The target was the Ricin B lectin domain-containing protein from a Flavobacteriales bacterium.

Target sequence: MYRKALFGLILLAGFGTSAAIAQCKSLAKTSCVPSLGDYLPNGRLYQSVVEKGTSGELHMVLNGGQHYRIITCADEKLGATEWVLKDANGKVLFDNREHNMAQVWDIEVSTTQEFVMELEVGEKRGVGRGCSCVLVGYKRSPLDQLSE

Starting minibinder sequence: GVKLSPPNSKTTIYKKPGLIKADAFAAADKLKKAGFTVPTLKEDKENPDLKGLLLIQVKKEDKKKGTLTVIWFVIDPNDKVDAISISETPLDSQ

None of these binders was made or assayed, so every structure and binding effect is a prediction.

K3N left the predicted binding essentially unchanged. In the binder's first strand, Lys3 had both leaned against target Glu108 and paired with it backbone to backbone. Asparagine kept only the pairing, which suggested that the side chain contributed little.

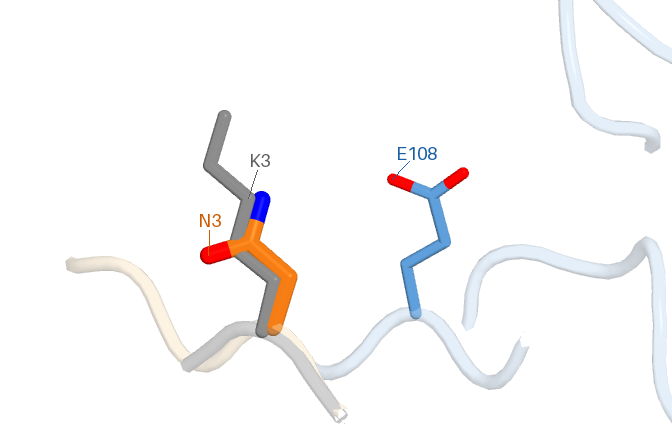
K3N beside target Glu108, with the old side chain gray, the new one orange and target residues blue. Here and below, any dashes link polar atoms that lie close in one sampled model; some don't hold up in repeat predictions, and the text doesn't count them.

L4N was computed to be highly unfavorable. Leu4, on the same strand, had nestled among target Leu93, Phe94, Trp105 and Ile107. Asparagine hydrogen-bonded to Trp105 and the Leu93 backbone but no longer reached Phe94 or Ile107. Polar bonds were probably poor compensation for leaving this hydrophobic patch partly uncovered.

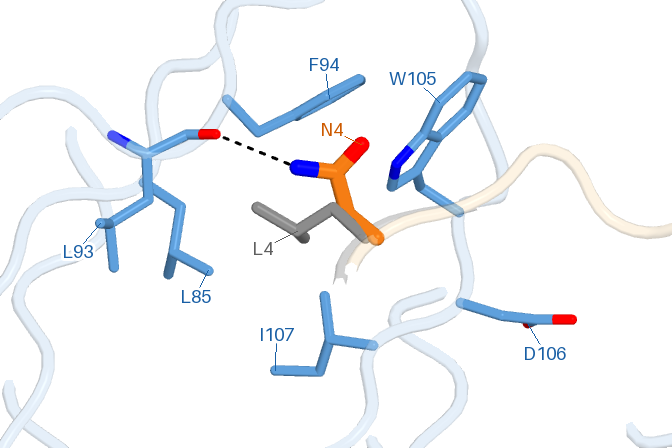
L4N with target Leu93, Phe94, Trp105 and Ile107.

With K59E, the modelled interaction got weaker. Reversing this charge on the third strand traded a salt bridge to target Asp38 for one to target Arg140. Binder Leu55, Leu68 and Trp72 also lost contact with target Val33, Asp38 and Leu36, respectively, so looser packing may have outweighed the new ion pair.

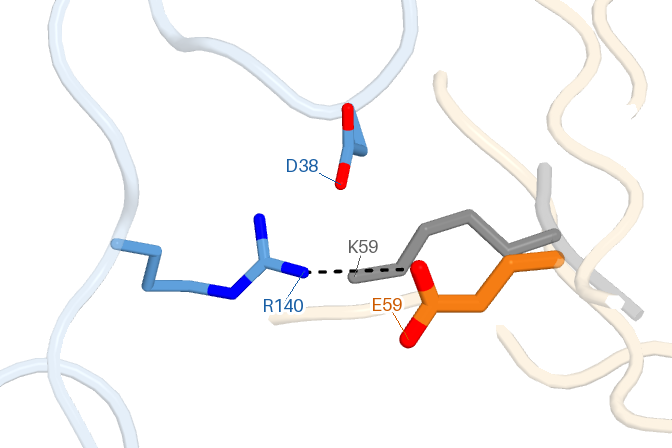
K59E with target Asp38 and Arg140.

P7D ranked about level with the running best, still the starting design. Pro7, in the loop after the first strand, had rested against target Val104 and Trp105. Aspartate stayed near Val104 and exchanged Trp105 for a salt bridge with target Arg69, apparently an even trade.

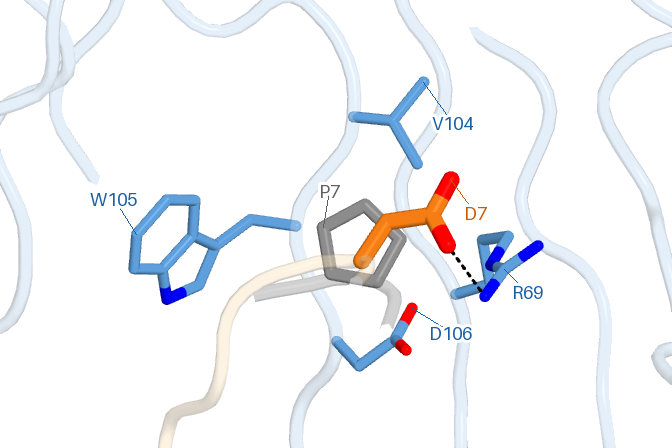
P7D with target Arg69, Val104 and Trp105.

The predicted effect of S9E was neutral. Ser9, in the same loop, had only grazed target Arg69, whereas glutamate formed a salt bridge with it. Pairing with this arginine again brought no gain, perhaps because both charges were already well satisfied by water.

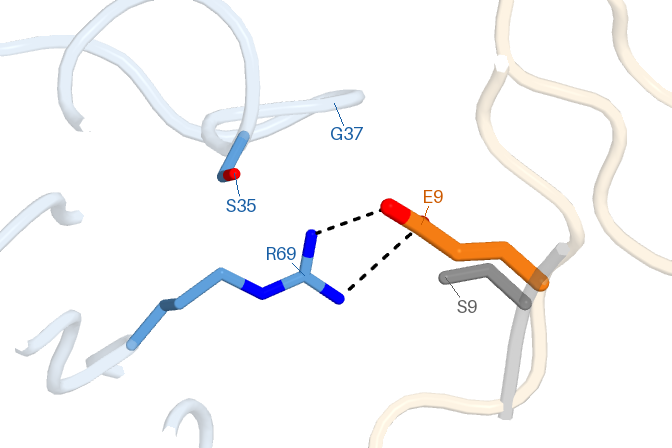
S9E with target Ser35, Gly37 and Arg69.

L4Y was expected to be a much weaker binder. The variant could not be placed reliably on the target, so its contacts were unknown. Tyrosine's larger ring and polar hydroxyl may have been a poor fit for the space leucine occupied among target Leu93, Phe94, Trp105 and Ile107.

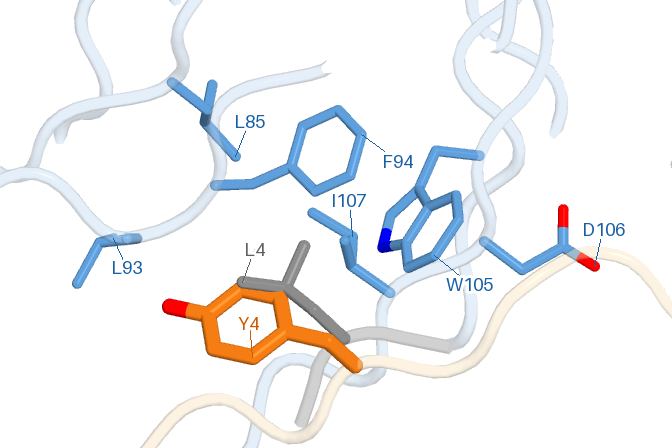
L4Y with target Leu93, Phe94, Trp105 and Ile107.

V2F made little computed difference. Like valine, phenylalanine at this first-strand position touched target Ile107 and Phe115, and it also reached Leu93. Binder Gly1 gained hydrogen bonds to target Thr111 and Gln113, but binder Leu4 lost target Phe94. The ring seemed to redistribute contacts without improving the fit.

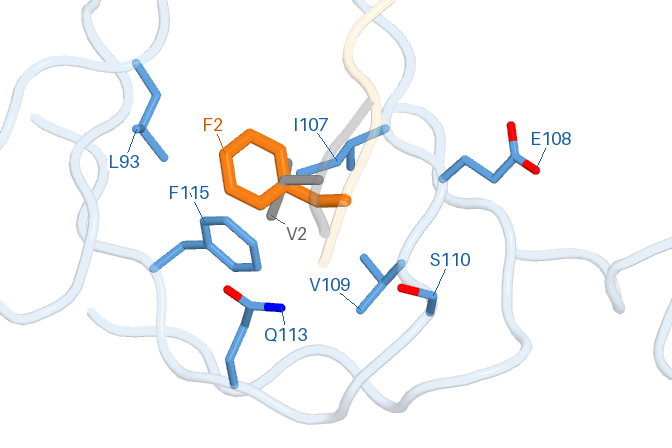
V2F with target Leu93, Ile107 and Phe115.

W72K ranked lower than the running best. From the fourth strand, Trp72 had covered target Leu36, Gly37 and Leu40 while hydrogen-bonding to the Gly37 backbone. Lysine bonded to the backbone of Gly37 and Tyr39 but gave up that packing, and binder Lys59 lost its bridge to target Asp38. The indole's broad nonpolar face was probably what mattered.

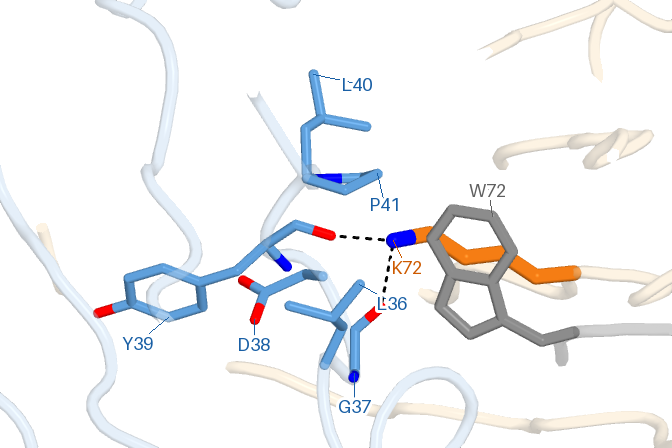
W72K with target Leu36, Gly37, Tyr39 and Leu40.

For K3H, the modelled interaction stayed about as strong. Histidine dropped lysine's side-chain contact with target Glu108 and preserved the backbone pairing. As with asparagine, the main chain appeared to do the work at binder position 3.

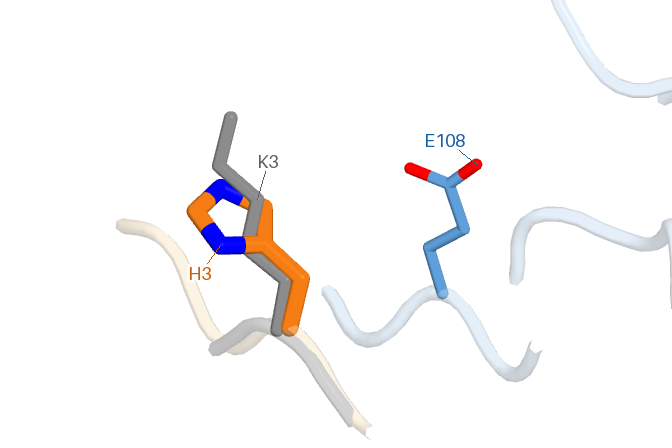
K3H beside target Glu108.

L55R was computed to be favorable and became the running best. Leu55, on the third strand, had touched target Val33. The longer arginine lay along target Leu36 and hydrogen-bonded to the backbone of Gly37 and Tyr39, plausibly a good match for its nonpolar stem and hydrogen-donating tip. Binder Leu53 took over Val33, binder Leu50 met target Pro41, and binder Gln57 bonded to target Asp38. The variant gained despite losing the bridge between binder Lys59 and Asp38.

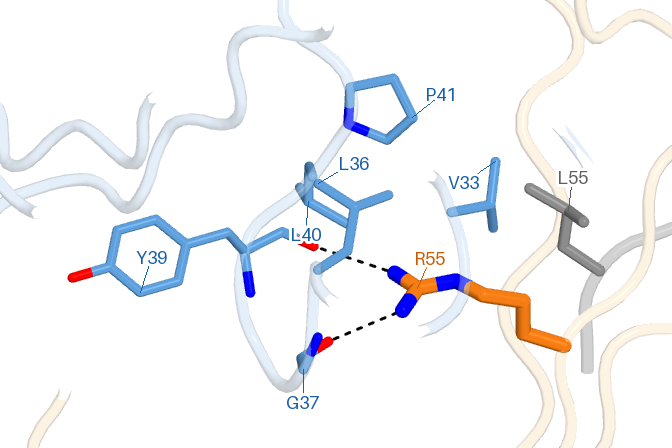
L55R with target Val33, Leu36, Gly37 and Tyr39.

Added to that design, S5T had no appreciable predicted effect. Ser5, in the first strand, had used its backbone to hydrogen-bond with target Trp105 and Asp106. Threonine, a similar small alcohol that suits strands, kept these bonds.

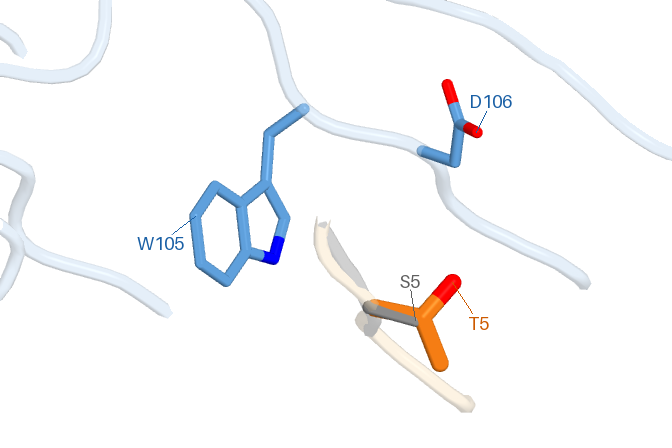
S5T with target Trp105 and Asp106.

A27F ranked higher and was carried forward alongside L55R. Neither alanine nor phenylalanine at this position in the binder's first helix made lasting contact with the target, so direct contacts did not explain the gain. Elsewhere, binder Lys51, Arg55 and Leu68 picked up target Lys29, Leu40 and Asp38, respectively, while other contacts disappeared. The ring might have altered the binder's own packing and thereby its seating.

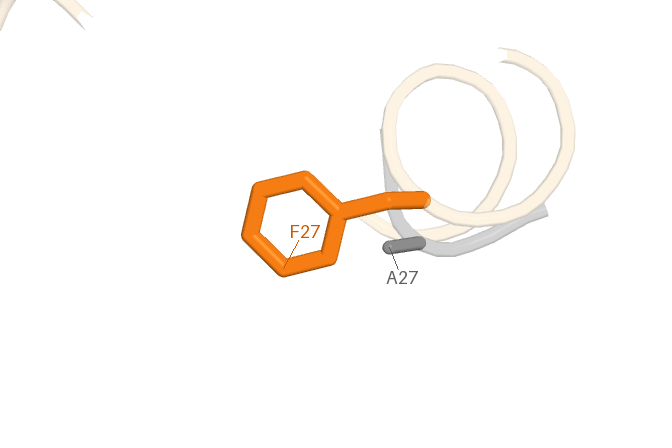
A27F, with the old binder overlaid on the new pose and no target residue near enough to draw.

The predicted effect of S5N was negative. Asparagine made the same backbone bonds to target Trp105 and Asp106 as serine, leaving no local explanation. Farther away, contacts shifted both ways, with binder Lys51 losing target Lys29 and binder Arg55 losing target Leu40. Asparagine's lower preference for strands could account for its faring worse than serine or threonine.

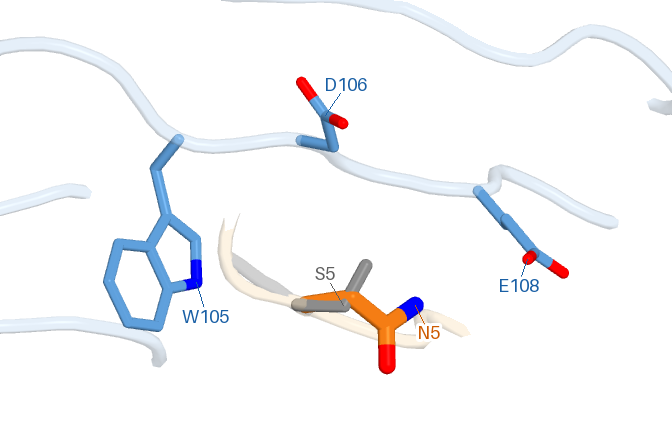
S5N with target Trp105, Asp106 and Glu108.

Q57R strengthened the modelled interaction and joined L55R and A27F in the running best. In the preceding design, Gln57 on the third strand had merely brushed target Glu148. Arginine formed a salt bridge with target Asp38, and binder Arg55 now did so too. Positive charge around this aspartate likely explained the gain, even though Arg55 came close to the like-charged target Arg140.

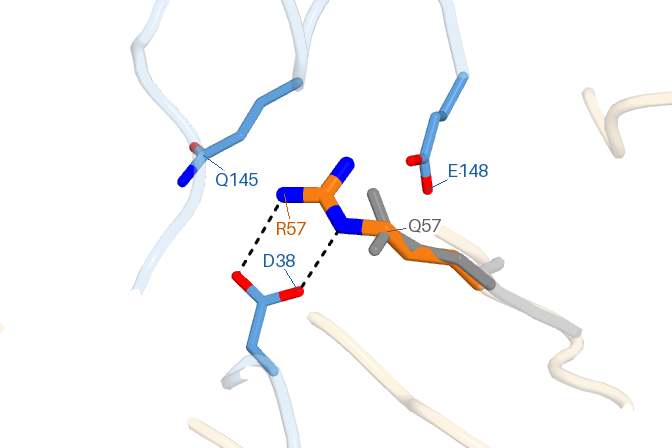
Q57R with target Asp38, Gln145 and Glu148.

G1T was computed to be roughly neutral. At the binder's N terminus, threonine reproduced glycine's backbone hydrogen bonds to target Ser110, apparently leaving its side chain little to add. Binder Arg55 moved away from target Arg140 and binder Leu50 lost target Pro41, with no net benefit.

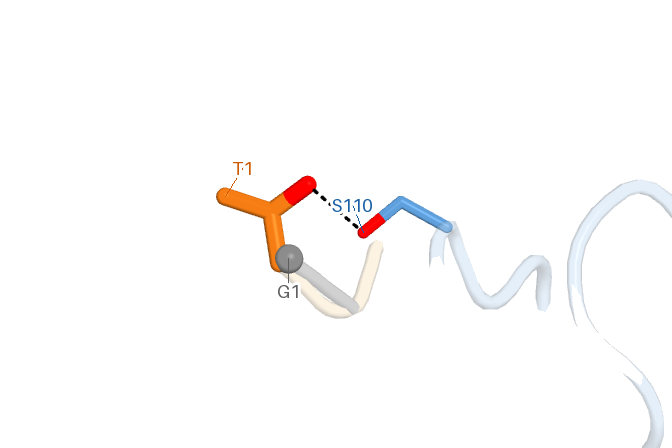
G1T beside target Ser110.

R55L, which restored the original leucine, ranked far lower. Arg55 had bridged to target Asp38 and lain against Leu40, whereas leucine reached only Val33. Binder Lys51 and Leu53 also lost target Lys29 and Val33, respectively. Relief from the nearby charge of target Arg140 evidently could not offset these losses, and the reversal supported a central role for Arg55 even with Phe27 and Arg57 present.

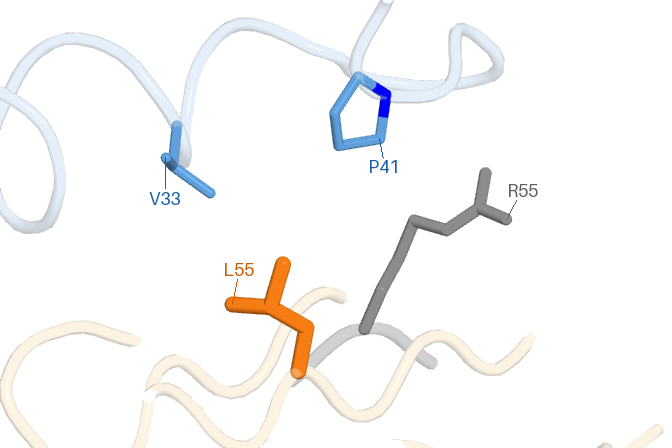
R55L with target Val33 and Pro41, the old binder overlaid on the new pose.

The best design overall carried A27F, L55R and Q57R. It ranked far higher than the start, and its interface was predicted with confidence.

Final sequence: GVKLSPPNSKTTIYKKPGLIKADAFAFADKLKKAGFTVPTLKEDKENPDLKGLLRIRVKKEDKKKGTLTVIWFVIDPNDKVDAISISETPLDSQ

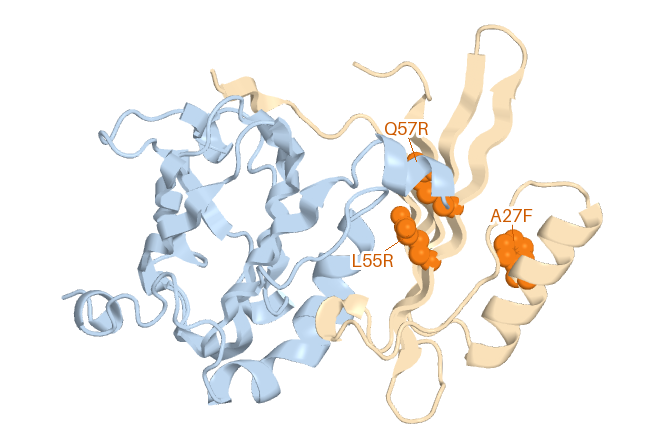
The final complex, with the target pale blue, the binder pale orange and side chains that differ from the start as orange spheres.

The predictions favored a binder that held two regions of this target. At one, the binder's N-terminal strand paired with the target between Trp105 and Ser110 and placed Leu4 among target Leu93, Phe94, Trp105 and Ile107. Leucine was preferred there, and both a small polar amide and a bulky tyrosine were very costly. Binder position 2 accepted valine or phenylalanine, positions 1 and 3 tolerated the substitutions tried, and position 5 suited serine or threonine but not asparagine.

At the other region, target Val33 through Pro41, the predictions favored nonpolar cover combined with positive charge. That meant tryptophan at binder position 72, over target Leu36 and Leu40, and arginines at binder positions 55 and 57, facing target Asp38. Phenylalanine at binder position 27 helped, seemingly indirectly. The changes to avoid were lysine at 72, leucine at 55 and glutamate at 59, while new salt bridges to target Arg69 offered no computed advantage.